# Substitutions in a minibinder against an archaeal pyridoxamine 5'-phosphate oxidase domain protein

The target is a pyridoxamine 5'-phosphate oxidase N-terminal domain-containing protein from Archaea.

Target sequence: MRIPEEIRNILYGNYFGYVCTSDKNDQPHLTPVFFIYDENSQKLFFITNDRSKKVKNLAENPNISITIDIRDPVNPFNNEGVMAQGTATITDKAPIYFLSEETLQLYYDIYQEFKSKYQKVIENKPLGENDVIIQINVEKIVYWKGPHFKSVLFKKDE

Starting binder: GDEDLEALGEEAEAELREAAKGSSDEELFRLLQRLLRRANAMDEAIAREIARHEKSGDGDSGEEIRELRRERRRIARAKERLIRLFFQLLAAR

This is the structural model for those sequences.
Amino acid sequence: MRIPEEIRNILYGNYFGYVCTSDKNDQPHLTPVFFIYDENSQKLFFITNDRSKKVKNLAENPNISITIDIRDPVNPFNNEGVMAQGTATITDKAPIYFLSEETLQLYYDIYQEFKSKYQKVIENKPLGENDVIIQINVEKIVYWKGPHFKSVLFKKDE
Amino acid sequence: GDEDLEALGEEAEAELREAAKGSSDEELFRLLQRLLRRANAMDEAIAREIARHEKSGDGDSGEEIRELRRERRRIARAKERLIRLFFQLLAAR
């Protein structure tokens, strides 16, 4: 499914978003992540430490959202952004030397996309052994520009 | 055996470093995959040998199993070093 151009421009043109997770007691947790979006799979990806609060929360509750907010420093009525929500998969937490070929291929592919997107911002930073990839299966996007909003709903994988 | 593990270890890392001087990221990744498949094949052979000793129950099997488990740990560390080196080489390019 092709998403509207304005949403696509935000997801492909921006470096990080704010991810919200919650534990079994509904305590929200909101932190920034560097992310990538893949339109063909309808997934967002980010890399985080495997002992982070995000990972602990997602193990108990896979519900997740991420917001990318574009602020106009001169005219606040030109604020623009998206919120994407759905469910998360924690990609294989095994030590790096136990990764299956399929999981290692995923790590390579995602690392290459991060390197390509963040080349100017991210210096020599190899993928660490305690890093894990979080996959967000996007089910809904809300887009806004100033006072105007619209929603895009996605079908769940069949 | 130890010769296969030694060939995987030092030679594999040297091969990866040499390939990084001229290969694309994709070519380097395919080389890593080949080296890891070789390591995995050796590890699986050792796992089968451990299983045979465990079924036999011979009196000396404990020392043989401990040595075989040490070999599996050496292979695991060699694989870890290769994967770390690979991502270090990618990050440097």

All structures and outcomes here are computed predictions, and no binding has been measured.

## Round 1: D25E

The binder substitution D25E ranks lower than the starting design. D25, on helix 2, packs against and hydrogen-bonds to the target's Q112 and forms a salt bridge with its K115. Glutamate keeps the polar interactions but gives up the packing, so its extra methylene may fit less snugly. Elsewhere, the binder's R84 and A91 lose touch with the target's E129 and N124, respectively.

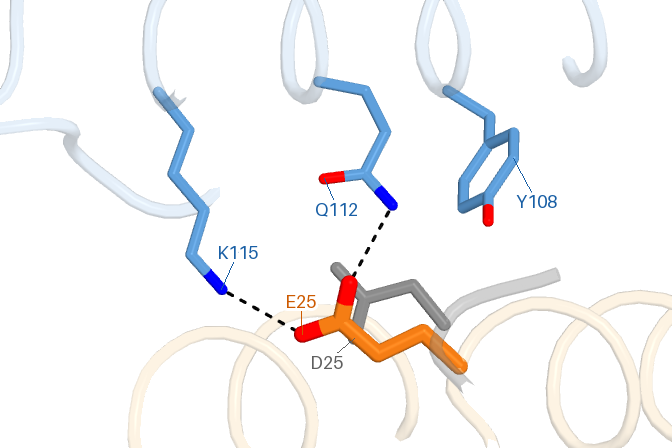
D25E beside the target's Y108, Q112 and K115, with the old side chain in gray, the new one in orange and target residues in blue. Here and below, any dashes link polar atoms that lie close in one sampled model; some don't hold up in repeat predictions, and the text doesn't count them.

## Round 2: L36I/R84V

L36I/R84V comes out ahead in the prediction and becomes the current lead. On helix 2, L36 only grazes the target's L104, and isoleucine makes no lasting contact. On helix 3, valine gives up R84's salt bridge to the target's E129, while the binder's A91 leaves the target's N124. These losses don't explain the gain, and neither substitution is tested alone, but the salt bridge appears dispensable.

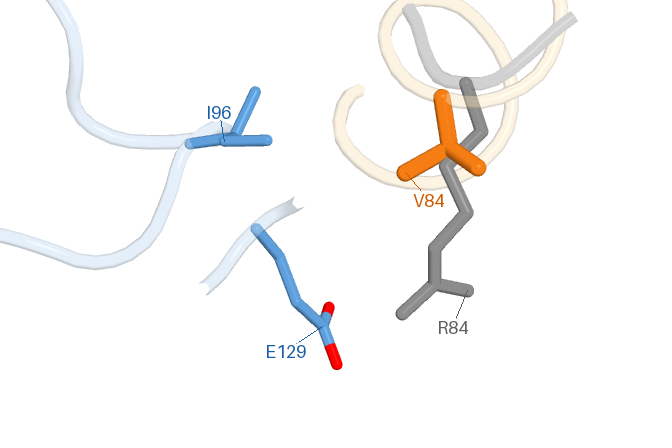
R84V near the target's I96 and E129.

## Round 3: E64I/F87I

E64I/F87I ranks far below the current lead, and the binder can no longer be placed reliably on the target. Both positions are on helix 3. E64 has no lasting target contact, whereas F87 nestles among the target's Y107, Y108, Y111 and L127. The likelier cause is therefore F87I, since a smaller, branched side chain cannot offer those tyrosines a broad aromatic face.

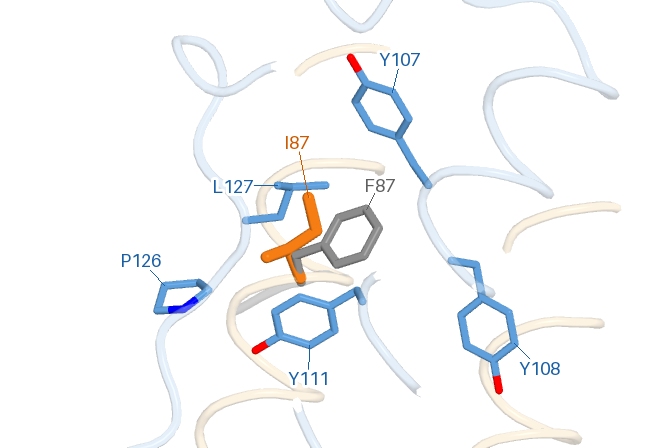
F87I, with the variant overlaid on the earlier design's pose, among the target's Y107, Y108, Y111, P126 and L127.

## Round 4: F87L/R93M

F87L/R93M is predicted to impair binding severely, again leaving the binding mode uncertain. The binder's terminal R93 only brushes the target's K115, so suspicion falls on F87. Both aliphatic replacements come with a second substitution, but together they suggest that the target's tyrosine cluster needs the size and shape of a ring.

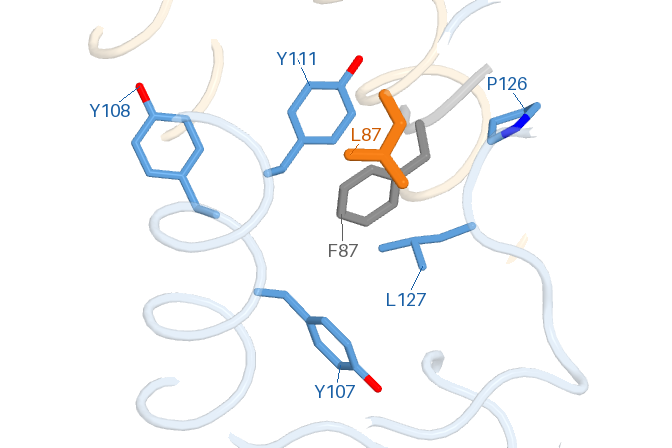
F87L among the target's Y107, Y108, Y111, P126 and L127.

## Round 5: D25Y

With D25Y, the design falls far behind in the prediction. Tyrosine leans on the target's K115 but forms neither the salt bridge to it nor the hydrogen bond to Q112. The binder's E26 also loses its backbone hydrogen bond to the target's Y108, while its A91 gains one to K115. A bulky, neutral ring seems a poor trade for a compact acid at this polar site.

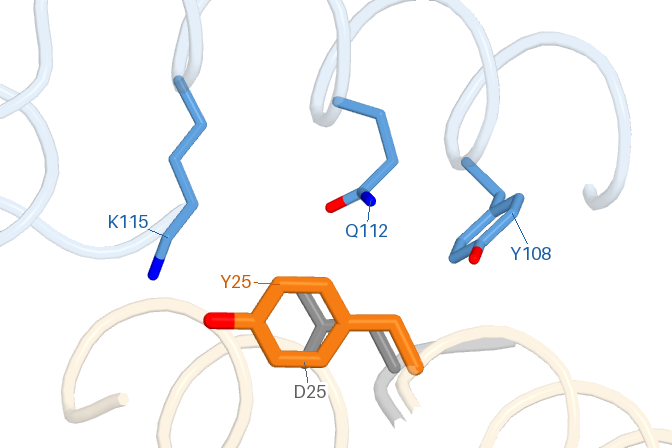
D25Y beside the target's Y108, Q112 and K115.

## Round 6: A91M

A91M ranks much lower than the current lead. Near the end of helix 3, alanine rests on the target's P126; methionine reaches instead to Y111, I122 and L127. The binder's R93 gains a backbone hydrogen bond to the target's K115, but their positive charges also come close. The longer side chain probably shifts a helix end that sits better with a small residue.

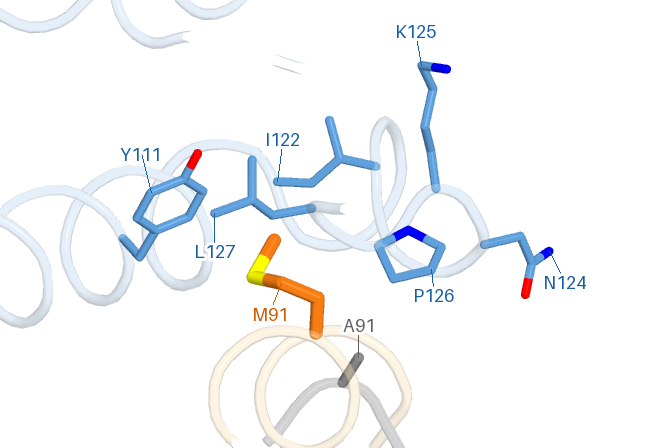
A91M with the target's Y111, I122, N124, K125, P126 and L127.

## Round 7: F29Y/R37L/Q88N

Predicted binding is greatly impaired by F29Y/R37L/Q88N, and no dependable complex emerges. On helix 2, F29 lies against the target's L104, Q105 and Y108, and R37 forms a salt bridge with its E101. On helix 3, Q88 just skims the target's P126. Adding a hydroxyl to a packed ring or removing the charge pair could each be costly, and this round cannot separate them.

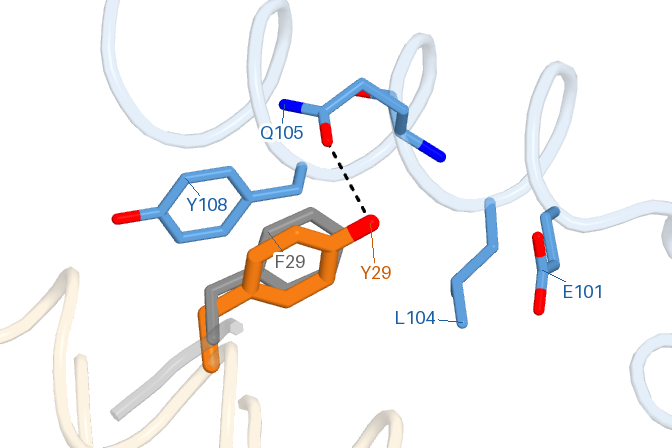
F29Y with the target's E101, L104, Q105 and Y108.

## Round 8: A76T/L90H

A76T/L90H, both on helix 3, comes out behind in the prediction. Threonine keeps A76's contact with the target's Y97 and adds F98, but the binder's K79 loses its packing and hydrogen bond to Y97. Histidine stays on the target's Y111, packs against K115 and hydrogen-bonds to Q112, yet gives up leucine's contact with Y108. Either loss might outweigh the new contacts.

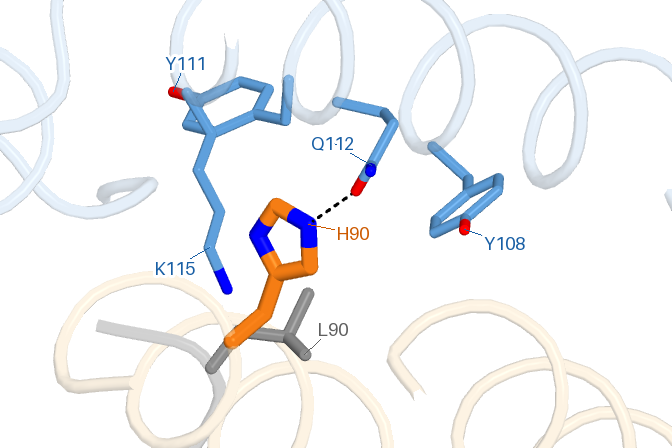
L90H beside the target's Y108, Y111, Q112 and K115.

## Round 9: D25A/L90A

The double substitution D25A/L90A ranks far lower. A25 loses the hydrogen bond to the target's Q112 and the salt bridge to its K115. A90 keeps the backbone hydrogen bond to K115, which needs no particular side chain, but no longer covers the target's Y108 and Y111. Stripping polar and hydrophobic contacts from the same target helix plausibly explains the large drop.

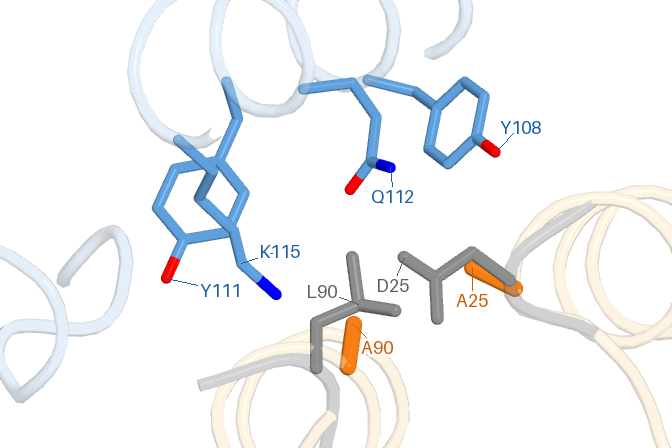
L90A and D25A with the target's Y108, Y111, Q112 and K115.

## Round 10: E80Q/L90F

E80Q/L90F is predicted to impair binding. On helix 3, glutamine removes a negative charge near the target's E129 and hydrogen-bonds to that residue's backbone, while moving from Y97 to P95 and I96. Phenylalanine keeps leucine's contacts and extends onto the target's Q112 and K115. However, the binder's D25 stops packing on Q112 and its A91 leaves the target's P126, so the larger ring may crowd its neighbors.

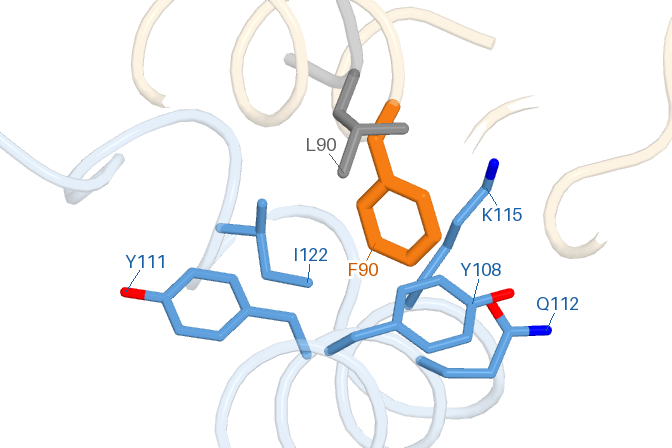
L90F with the target's Y108, Y111, Q112, K115 and I122.

## Round 11: E80D/F86W/L90N

E80D/F86W/L90N lands far behind in the prediction, with no trustworthy binding mode. In the current lead, the binder's F86 and L90 both press on the target's Y108. Enlarging one while making the other polar could disrupt that patch, although shortening E80, which lies on the target's Y97, may also contribute.

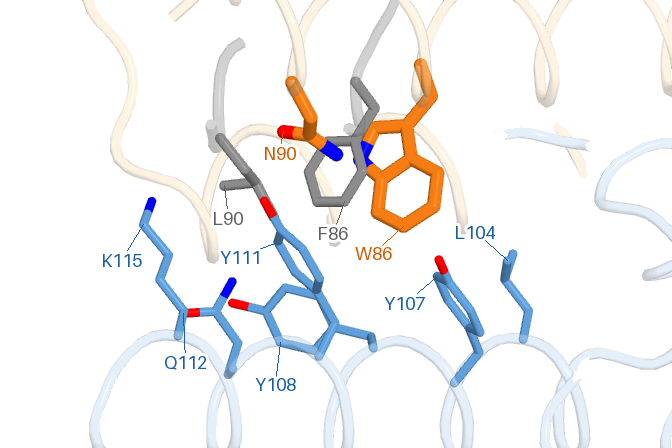
L90N and F86W with the target's L104, Y107, Y108, Y111, Q112 and K115.

## Round 12: E26L/L32F

E26L/L32F, on helix 2, ranks much lower. Leucine keeps E26's backbone hydrogen bond to the target's Y108 but cannot make the side-chain one. F32 packs on the target's L104 as L32 does, now joined by the binder's I36, while D25 loses its packing on the target's Q112. The missing hydrogen bond is a reasonable suspect, though the extra bulk at 32 is not cleared.

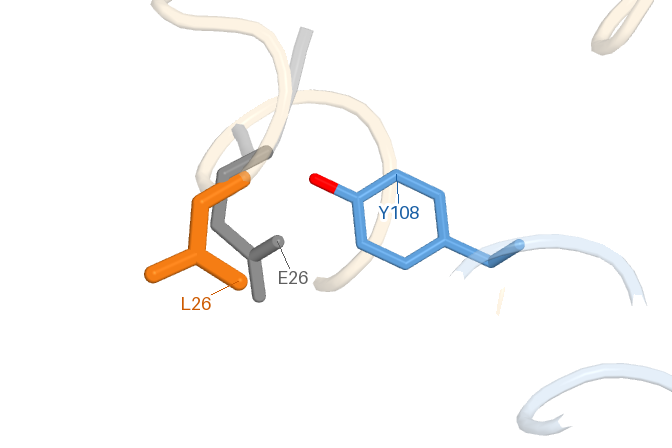
E26L beside the target's Y108.

## Round 13: R93N

R93N comes out behind the current lead in the prediction. Either side chain at the binder's C-terminus makes only glancing contact with the target's K115. Farther away, the binder's K79 stops packing on the target's Y97. The contacts offer no clear explanation.

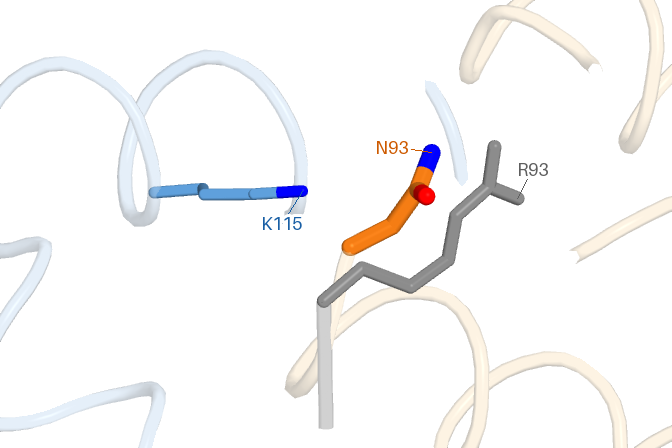
R93N near the target's K115.

## Round 14: L90Y

On its own, L90Y is predicted to impair binding. Tyrosine retains leucine's contacts, adds packing on the target's Q112 and K115, and hydrogen-bonds to Q112 and the backbone of Y111 and Q112. Meanwhile, the binder's D25 loses both its hydrogen bond and its packing with Q112. The ring appears to compete with D25, so a residue that makes more contacts can still cost the interface.

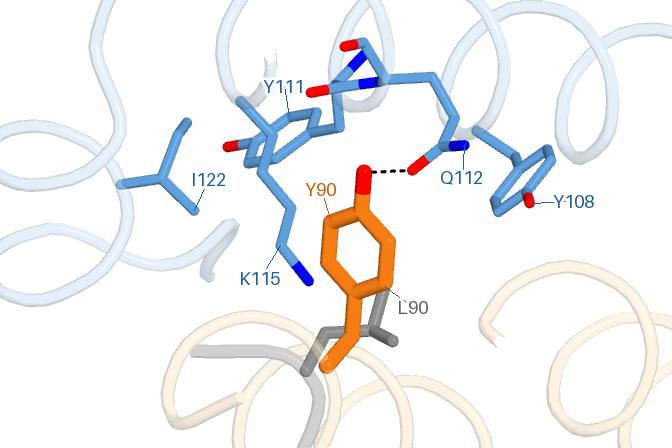
L90Y with the target's Y108, Y111, Q112, K115 and I122.

## Round 15: E26Q/F29G/L32F

E26Q/F29G/L32F ranks far lower, and the binder's placement becomes unreliable. Glycine removes the ring that covers the target's L104, Q105 and Y108, and it also tends to destabilize helices. That is the most obvious suspect, but the binder also loses a charge beside the target's Y108 and gains bulk beside its L104.

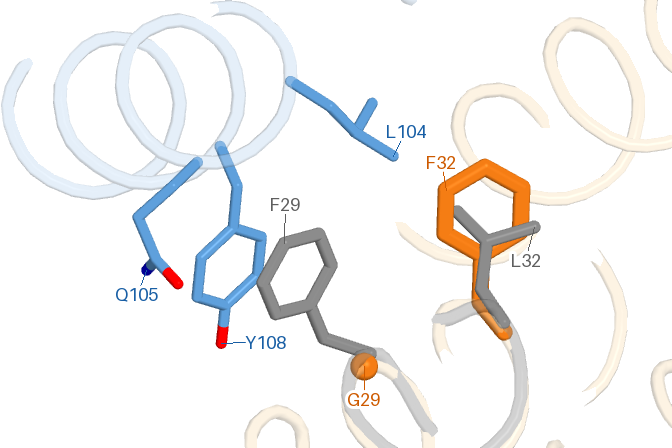
F29G and L32F, with the variant overlaid on the earlier design's pose, beside the target's L104, Q105 and Y108.

## Round 16: I83R

I83R is predicted to improve binding and takes over as the current lead, retaining L36I/R84V. On helix 3, isoleucine contacts the target's I96, whereas arginine packs against L99 and L104. Its long aliphatic stem may suit those leucines well enough to offset the nearby positive charge of the target's K93. That is tentative, since the binder also loses E26's backbone hydrogen bond to the target's Y108 and K79's packing on Y97.

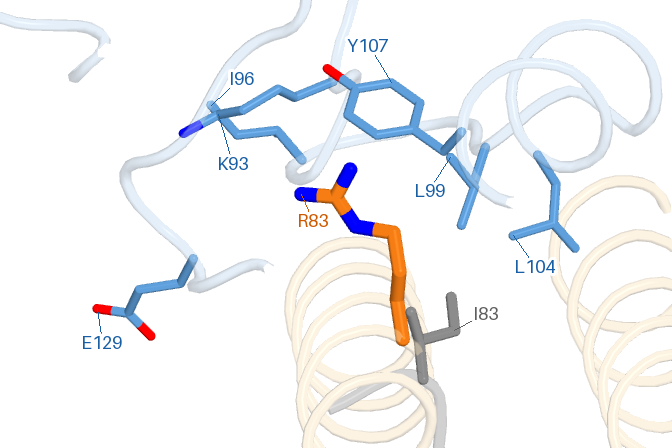
I83R with the target's K93, I96, L99, L104, Y107 and E129.

## Round 17: Q33K/E44V/G59P

Q33K/E44V/G59P ranks higher and is carried forward. On helix 2, K33 trades a hydrogen bond to the target's Q105 for light contact with E101 and Q105, and V44 just reaches its F98. Position 59, on helix 3, has no lasting target contact before or after.

The new contacts arise elsewhere: the binder's I36 packs on the target's L99, N40 hydrogen-bonds to the L99 backbone, and R72 lies against Y97. The binder may settle better against this target loop, but no single substitution can be credited.

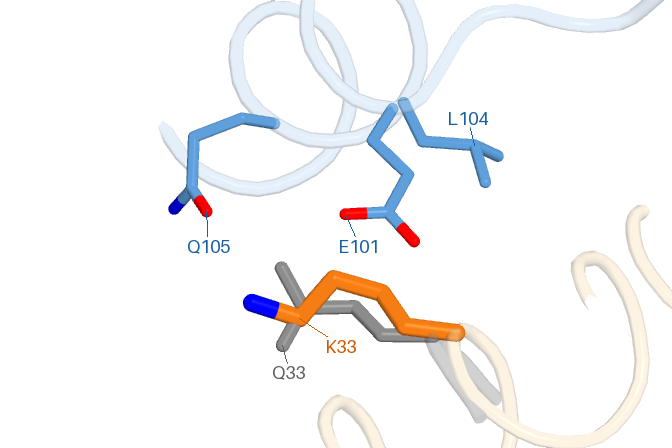
Q33K near the target's E101, L104 and Q105.

## The resulting design

The best design overall carries Q33K/L36I/E44V/G59P/I83R/R84V. It ranks far higher than the start, with a confidently predicted interface.

Final binder: GDEDLEALGEEAEAELREAAKGSSDEELFRLLKRLIRRANAMDVAIAREIARHEKSGDPDSGEEIRELRRERRRIARAKERLRVLFFQLLAAR

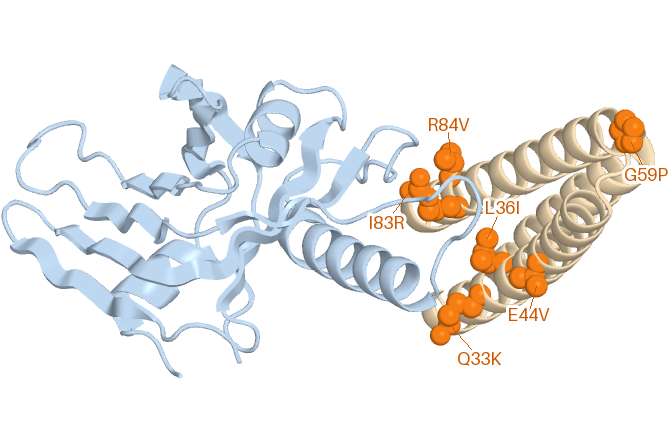
The final complex, with the target in pale blue, the binder in pale orange and side chains that differ from the start as orange spheres.

## What this target wants from a binder

The predictions favor hydrophobic coverage of the target's L104, Y107, Y108, Y111 and L127, supplied by phenylalanines at binder positions 29, 86 and 87 and leucine at 90. Around that core, they favor a short acid at 25 by the target's Q112 and K115, and small A91 against its P126. The binder's E26 and R37 keep their polar links to the target's Y108 and E101, though neither is tested alone.

The target's loop from I96 to L99 offers further grip for the binder's I36, N40, D43, R72, A76 and K79. Arginine is favored over isoleucine at binder position 83, although its leucine packing does not persist in the final model, and a salt bridge from 84 appears unnecessary.

The predictions argue against larger residues at binder positions 25 and 91 and tyrosine at 90. With less certainty, because the substitutions come in groups, they also disfavor other replacements for L90 and the loss of phenylalanine at 29 or 87.